Target, a helix-turn-helix XRE-family like protein: MNRLREFREKAKLTQQELANRAGISRATIIDIENNSKSDIKVSTLIALADALNSDPGTIFFSSKVKHA

Starting binder, a helical minibinder of 94 residues: MSEEEEALVERIAAVMLREAERRVERHGGSVEMAFRLVAATYLQAVRRGEVSPEEIAEGLPEEELERARRALRRRSPSFRREMRRLAREVVRAR

Modelled complex:
Amino acid sequence: MNRLREFREKAKLTQQELANRAGISRATIIDIENNSKSDIKVSTLIALADALNSDPGTIFFSSKVKHA
Amino acid sequence: MSEEEEALVERIAAVMLREAERRVERHGGSVEMAFRLVAATYLQAVRRGEVSPEEIAEGLPEEELERARRALRRRSPSFRREMRRLAREVVRAR
Repeated sequence: MNRLREFREKAKLTQQELANRAGISRATIIDIENNSKSDIKVSTLIALADALNSDPGTIFFSSKVKHA
Repeated sequence: MSEEEEALVERIAAVMLREAERRVERHGGSVEMAFRLVAATYLQAVRRGEVSPEEIAEGLPEEELERARRALRRRSPSFRREMRRLAREVVRAR
């Protein structure tokens, strides 16, 4: 499970607005939010995280990863 | 390519694989997707200057090194190539 929808809604963005900001198709955002896409490119993960002023680990992991 | 860079790349791939495997153990999913997510996180962090490749490599304690290298070698050739490629991107992103 990922938190893309949660972060997008917190930023008050529609799926289309996030798509425009990240340079990703709206269909891809819908698929990711619905867990319908199992093979996501690294560039897509980074683009979405950058568009939301966050990082891929925070958005796409279900738990925090704290690195020592 | 230097021996020092290759050792760093291998160590970073090992760190990322260990983190990916832990992610799969806790939450399921494919190890390949988990690896990409870990790699994306580190790549972004290095690009932002938040961490260095050397600091990432320190995340693998010396006593775990041989176990981690064995875990890398047990993966398919295609996945090992992807892991090495992504780890090299992390090293070269600064």

The site lies in the C-terminal half of the target. It has a hydrophobic patch formed by Val42, Leu45, Ile46, Pro56, Phe60 and Phe61, with the acidic Asp39 and Asp50 and exposed loop backbone around it. The binder lays its second helix across this patch, while its first and fifth helices touch the margins.

Every structure and effect described here comes from computational prediction, with nothing measured. Each trial edits the best design so far, called the parent, and is compared with it. Edited positions always belong to the binder.

## Trial 1: positions 44 and 86

The predicted affinity of the p.Gln44Asn + p.Leu86Tyr variant comes out behind the parent's. In the parent, Gln44 on helix 2 hydrogen-bonds to the target's Asp50 and Ser54 backbone, while Leu86 on helix 5 rests against target Val42. The variant cannot be placed reliably. Asparagine may be too short to reach those partners, or tyrosine may suit Val42 poorly; the pair leaves the cause open.

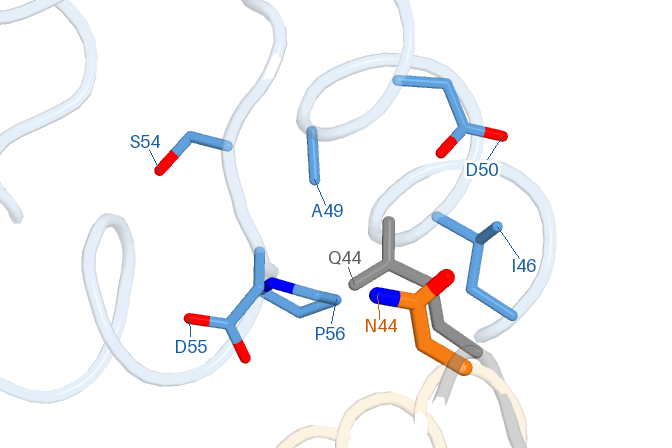
The p.Gln44Asn edit near Asp50 and Ser54, with the old side chain in gray, the new one in orange and target residues in blue. Dashes in these pictures mark polar contacts in a single prediction; the text goes by what most predictions agree on, which may be fewer bonds.

## Trial 2: position 40

Provided p.Ala40Ser is present, the binder's hold is predicted to loosen sharply. Ala40, on helix 2, nestles among the target's Leu45, Ile46 and Pro56, and with serine no dependable bound arrangement emerges. The likely lesson is that burying even one hydroxyl is costly when its neighbours offer little to replace the water it gives up.

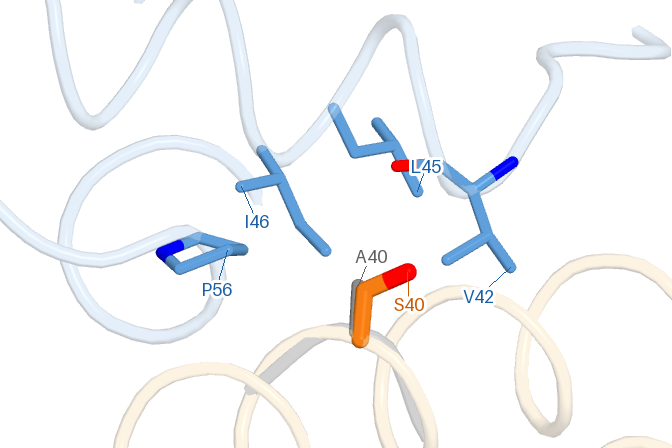
The p.Ala40Ser variant laid onto the parent's pose, with target Val42, Leu45, Ile46 and Pro56.

## Trial 3: position 19

If p.Glu19Asp is applied, predicted binding stays flat. Neither acid makes lasting contact with the target from this helix 1 position, so shortening the side chain while keeping its charge appears to matter little. The parent is retained, as it is after any tie.

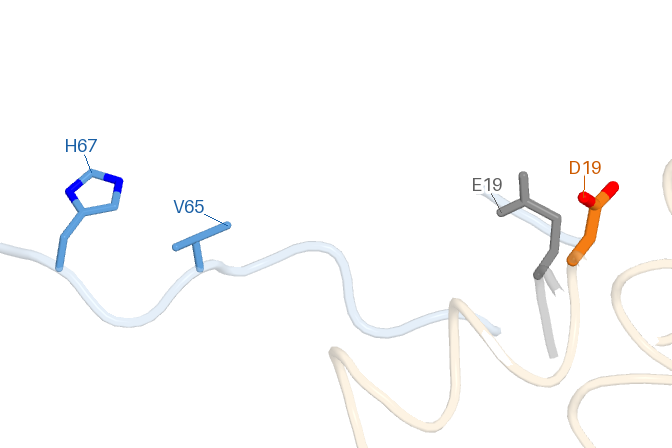
The p.Glu19Asp edit, shown with target Val65 and His67.

## Trial 4: positions 42 and 44

The p.Tyr42Ser + p.Gln44Trp form is predicted to grip the target about as tightly as the parent. Binder position 42, on helix 2, stays clear of the target either way. Trp44 gives up glutamine's hydrogen bonds and spreads over the target's Ala49, Asp50 and the stretch from Asn53 to Pro56. The salt bridge from binder Arg48 to target Asp50 also disappears. Broad contact with the ring plausibly makes up for the lost polar bonds.

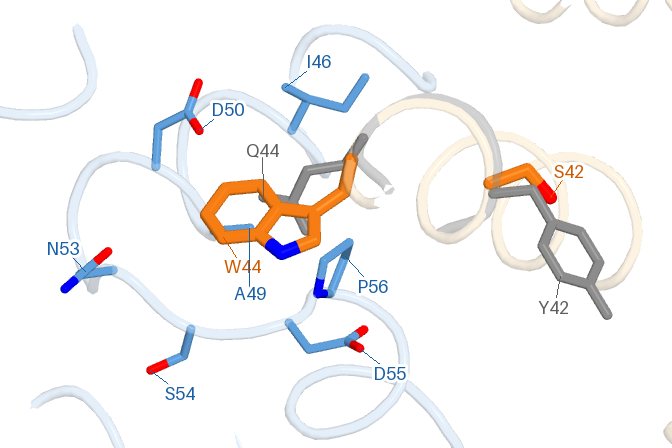
The p.Tyr42Ser + p.Gln44Trp edits, with target residues including Ala49, Asp50, Asn53 and Pro56.

## Trial 5: position 48

Set against the parent, the p.Arg48Glu variant comes out far behind in predicted affinity. Arg48, on helix 2, forms a salt bridge with target Asp50 and hydrogen-bonds to the target's Ser54 backbone. The glutamate variant finds no convincing placement. Since trial 4 tolerates losing the bridge, the damage probably goes beyond that loss: glutamate cannot donate a hydrogen bond, and it sets one negative charge against another.

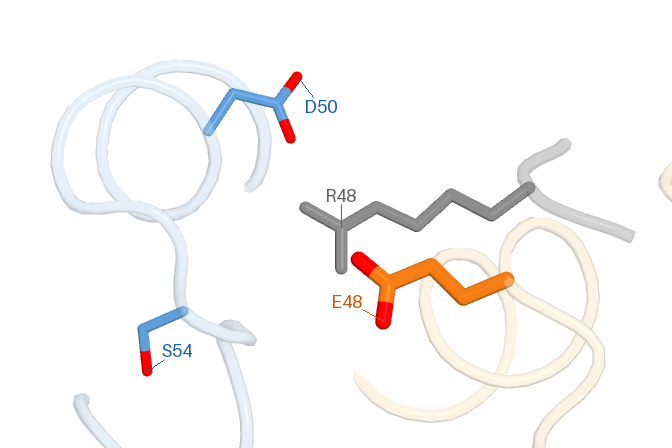
The p.Arg48Glu edit beside target Asp50 and Ser54.

## Trial 6: position 86

With p.Leu86Phe present, the modelled hold on the target is essentially unchanged. Phenylalanine leans on target Val42 just as leucine does, suggesting that either hydrophobic shape serves. There is evidently room for a ring here, although tyrosine's extra hydroxyl in trial 1 remains untested on its own.

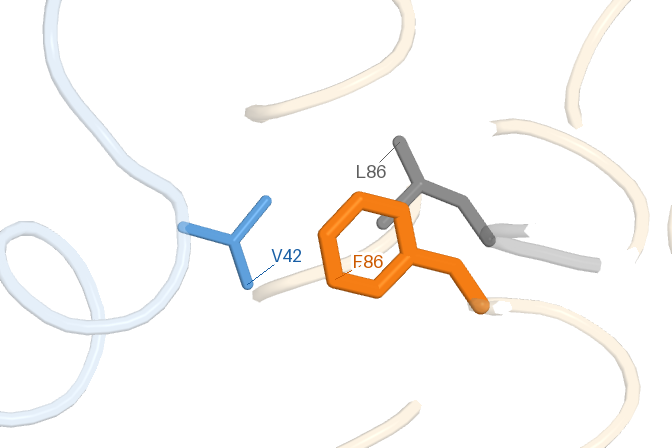
The p.Leu86Phe edit next to target Val42.

## Trial 7: position 59

Applying p.Gly59Leu leaves expected binding level. This helix 3 position engages the target neither as glycine nor as leucine. An added hydrophobic side chain presumably offers little to the interface unless it has a surface to cover.

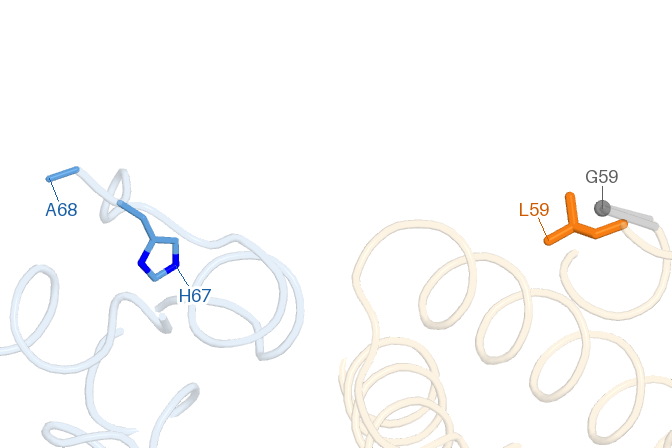
The p.Gly59Leu edit, shown with target His67 and Ala68.

## Trial 8: positions 26 and 41

The p.Arg26Thr + p.Thr41Leu form grips less tightly in the prediction. Arg26, on helix 1, has no regular partner on the target, whereas Thr41, on helix 2, hydrogen-bonds to the backbone of target Gly57. The variant's position on the target is uncertain. Leucine is bulkier and lacks threonine's hydroxyl, which makes it the likelier cause, though neither edit is tried alone.

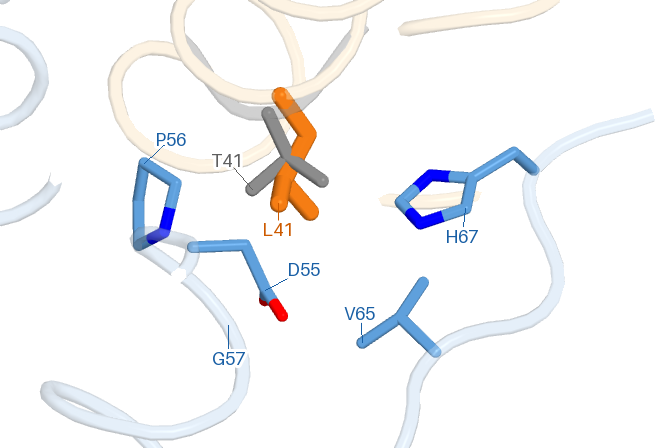
The p.Thr41Leu edit, with target residues including Asp55, Pro56 and Gly57.

## Trial 9: positions 37 and 56

The computed affinity of p.Leu37His + p.Ile56Lys falls far behind the parent's. Leu37, on helix 2, occupies a hollow lined by the target's Leu45, Pro56, Phe60 and Phe61; binder Ile56, on helix 3, lies outside the interface. No trustworthy complex emerges. A polar imidazole probably suits this oily hollow badly, but the new lysine could also disturb the binder's own fold.

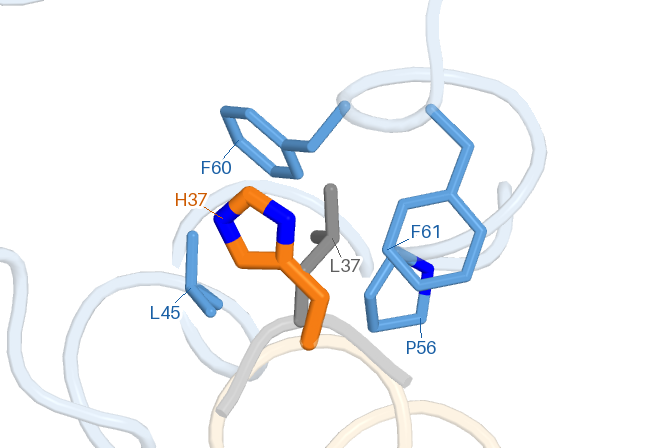
The p.Leu37His edit among target Leu45, Pro56, Phe60 and Phe61.

## Trial 10: position 33

Provided p.Met33Asn is present, the binder's hold is expected to stay much as it is. Met33, on helix 2, lies against the target's Ile40 and Leu45. Asparagine leaves these contacts behind and hydrogen-bonds to the backbone of target Ser38. The exchange looks like an even trade, suggesting that this edge of the patch accepts polar as well as hydrophobic side chains.

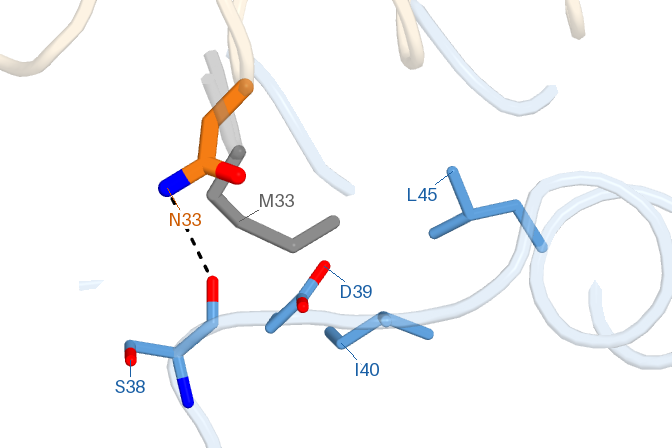
The p.Met33Asn edit with target Ser38, Asp39, Ile40 and Leu45.

## Trial 11: positions 37 and 59

If p.Leu37Ser + p.Gly59Val is applied, predicted binding drops steeply. The variant has no reliable docking arrangement. Position 59 makes no target contact in the parent and tolerates leucine, so suspicion falls mainly on Ser37. Small and polar, it would leave the hollow by target Phe60 and Phe61 underfilled while burying a hydroxyl.

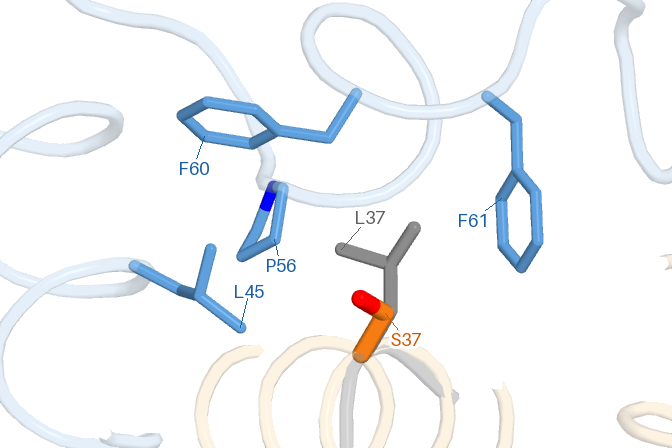
The p.Leu37Ser edit laid onto the parent's pose, with target Leu45, Pro56, Phe60 and Phe61.

## Trial 12: positions 34 and 37

The p.Ala34Phe + p.Leu37Tyr form is computed to grip the target less tightly. In the parent, Ala34 only grazes target Phe61, one helical turn from where Leu37 meets the same ring. The variant cannot be docked with assurance. Two large aromatics may crowd this face of helix 2, though their separate effects are unknown.

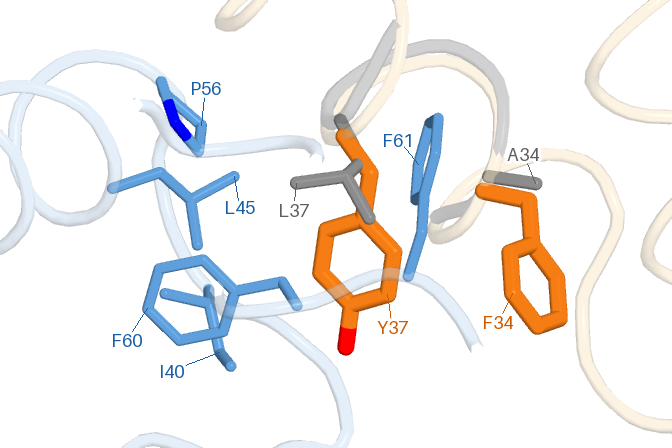
The p.Ala34Phe + p.Leu37Tyr edits with target Ile40, Leu45, Pro56, Phe60 and Phe61.

## Trial 13: positions 33 and 37

In predicted affinity, the p.Met33Asn + p.Leu37Trp variant trails the parent. Its placement is too uncertain to show what replaces the hydrophobic contacts of Met33 and Leu37. Because Asn33 alone is neutral in trial 10, the evidence points to Trp37, whose double ring is probably too large for the space between target Leu45 and Phe61.

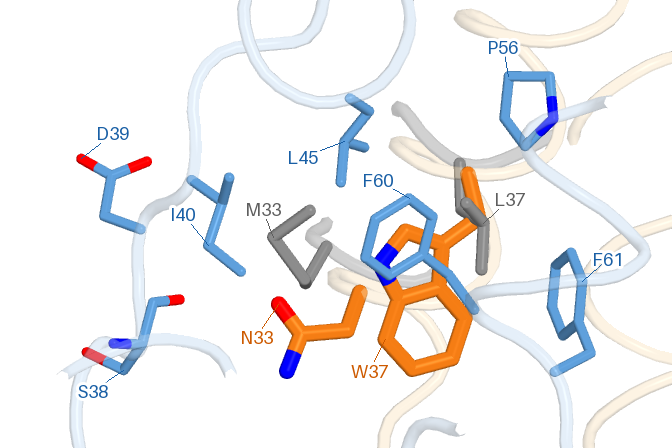
The p.Met33Asn + p.Leu37Trp edits, with target residues including Ser38, Leu45, Phe60 and Phe61.

## Trial 14: positions 26 and 27

With p.Arg26Tyr + p.His27Glu present, the predicted hold tightens greatly. His27, on helix 1, touches target Ser63; Glu27 instead settles against target Ser62 and hydrogen-bonds to its backbone. A carboxylate is a good acceptor for an exposed backbone NH, so it may anchor this loop. Tyr26, like the arginine before it, has no persistent target contact, but an indirect contribution cannot be excluded. Both edits pass into the new parent.

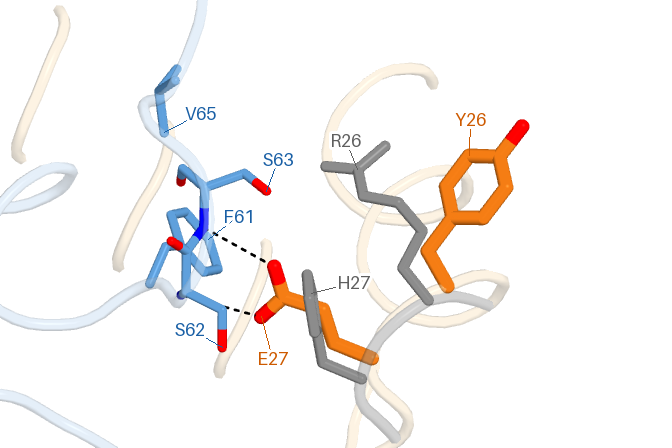
The p.Arg26Tyr + p.His27Glu edits with target Phe61, Ser62, Ser63 and Val65.

## Trial 15: positions 19 and 44

Applying p.Glu19Asp + p.Gln44Ser sends expected binding far down. Asp19 loses only a glancing contact that Glu19 makes with target Val65 in this parent, and the same edit is neutral in trial 3. Ser44 merely brushes target Asp50, giving up glutamine's hydrogen bonds and its contact with target Asp55 and Pro56. Reach seems to matter at position 44: variants with the short asparagine or serine fall behind, while the one with tryptophan keeps pace.

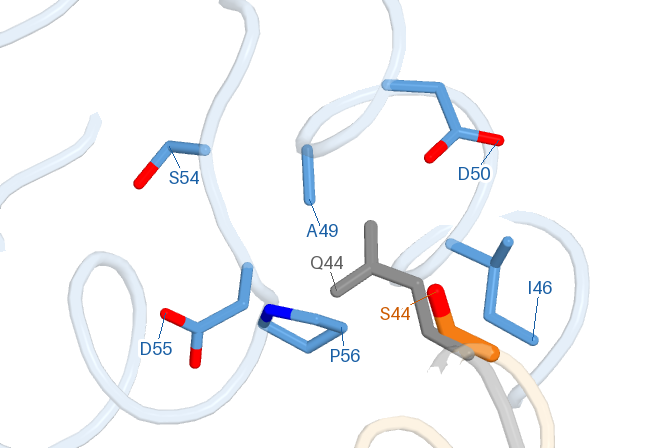
The p.Gln44Ser edit, with target residues including Asp50, Ser54, Asp55 and Pro56.

## Trial 16: position 23

The p.Arg23Val form is predicted to grip less tightly than the parent. Both arginine and valine touch target Phe61 from helix 1, so the contacts alone do not explain the loss. A long, positively charged side chain may simply cover an aromatic ring better than a short, branched one.

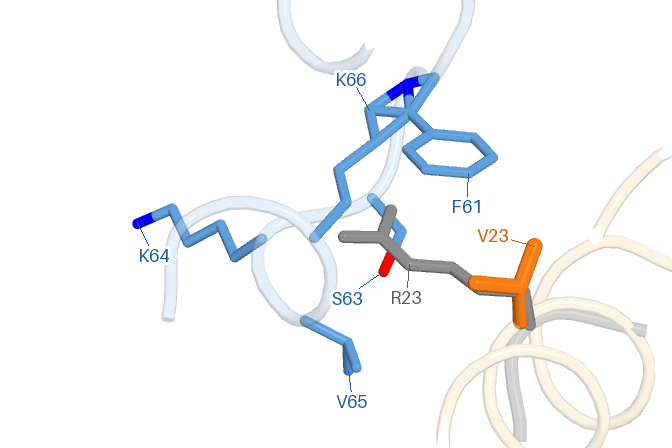
The p.Arg23Val edit with target Phe61 and the stretch from Ser63 to Lys66.

## Trial 17: positions 33 and 90

The modelled affinity of p.Met33Gln + p.Val90Ile comes out ahead of the parent's. Gln33 keeps methionine's contact in this parent with target Asp39 and Ile40, exchanges Leu45 for Ser38, and adds a hydrogen bond to the Ile40 backbone. One carbon longer than asparagine, glutamine may be able both to lie along the loop and to bond with it. Position 90, on helix 5, stays off the target, but its share of the gain is not isolated. Both edits are carried forward.

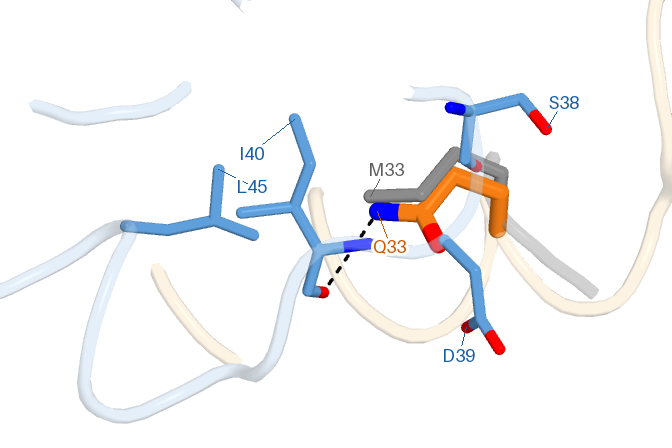
The p.Met33Gln edit with target Ser38, Asp39, Ile40 and Leu45.

## Trial 18: position 23

Provided p.Arg23Lys is present, the computed hold remains about the same. Lysine still lies against target Phe61, although binder Val38 loses touch with that ring. Together with the valine result, this suggests that position 23 benefits from length, positive charge or both. The parent keeps its arginine.

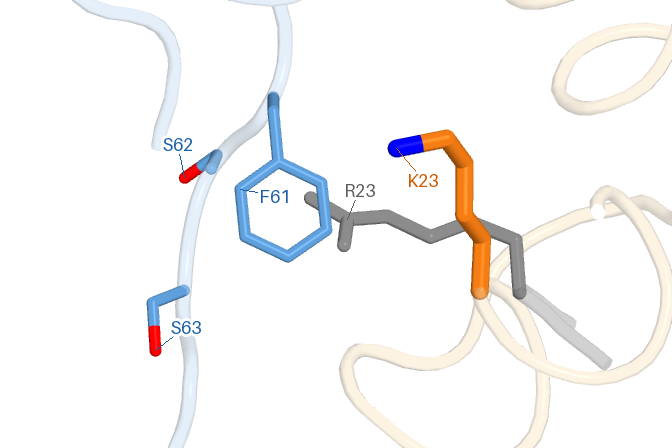
The p.Arg23Lys edit with target Phe61, Ser62 and Ser63.

## Trial 19: position 37

If p.Leu37Val is applied, predicted binding goes up. Valine meets the same target residues as leucine, namely Leu45, Pro56, Phe60 and Phe61, so no new partner accounts for the gain. A slightly smaller side chain that stays hydrophobic may let helix 2 seat more comfortably, which would fit the losses seen in the polar and aromatic variants. The edit is kept.

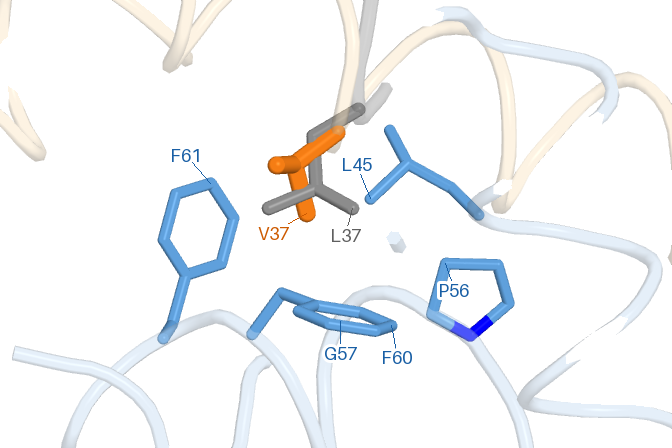
The p.Leu37Val edit among target Leu45, Pro56, Gly57, Phe60 and Phe61.

## What the target asks of a binder

The best design overall carries p.Arg26Tyr + p.His27Glu + p.Met33Gln + p.Leu37Val + p.Val90Ile. Its predicted binding is far better than the starting design's, and its interface is modelled with confidence.

Final sequence: MSEEEEALVERIAAVMLREAERRVEYEGGSVEQAFRVVAATYLQAVRRGEVSPEEIAEGLPEEELERARRALRRRSPSFRREMRRLAREIVRAR

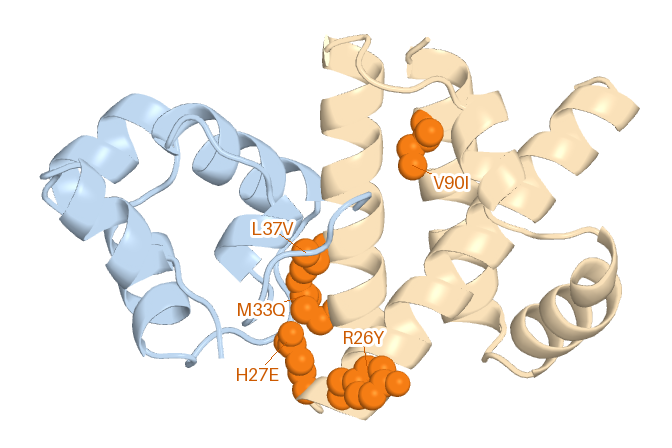
The whole final complex, with the target in pale blue, the binder in pale orange and the side chains that differ from the start as orange spheres.

At the centre, the predictions favor compact hydrophobic side chains on helix 2: Val37 against the target's Leu45, Pro56, Phe60 and Phe61, and Ala40 against its Val42, Leu45, Ile46 and Pro56. Binder Ala34, Val38 and Leu43 extend this surface, and either leucine or phenylalanine at position 86 covers target Val42.

Around the rim, they favor polar side chains that reach their partners, often in the target's backbone. Binder Glu27 bonds to Ser62, Gln33 to Ile40, Thr41 to Gly57, and both Gln44 and Arg48 to Asp50 and Ser54. Binder Arg36, never varied, pairs with target Asp39, and position 23 takes arginine or lysine beside target Phe61.

The predictions argue against serine at position 40, an acid at 48 and valine at 23. With less certainty, because the evidence comes from paired edits, they also discourage polar or large aromatic residues at 37, leucine at 41 and short side chains at 44.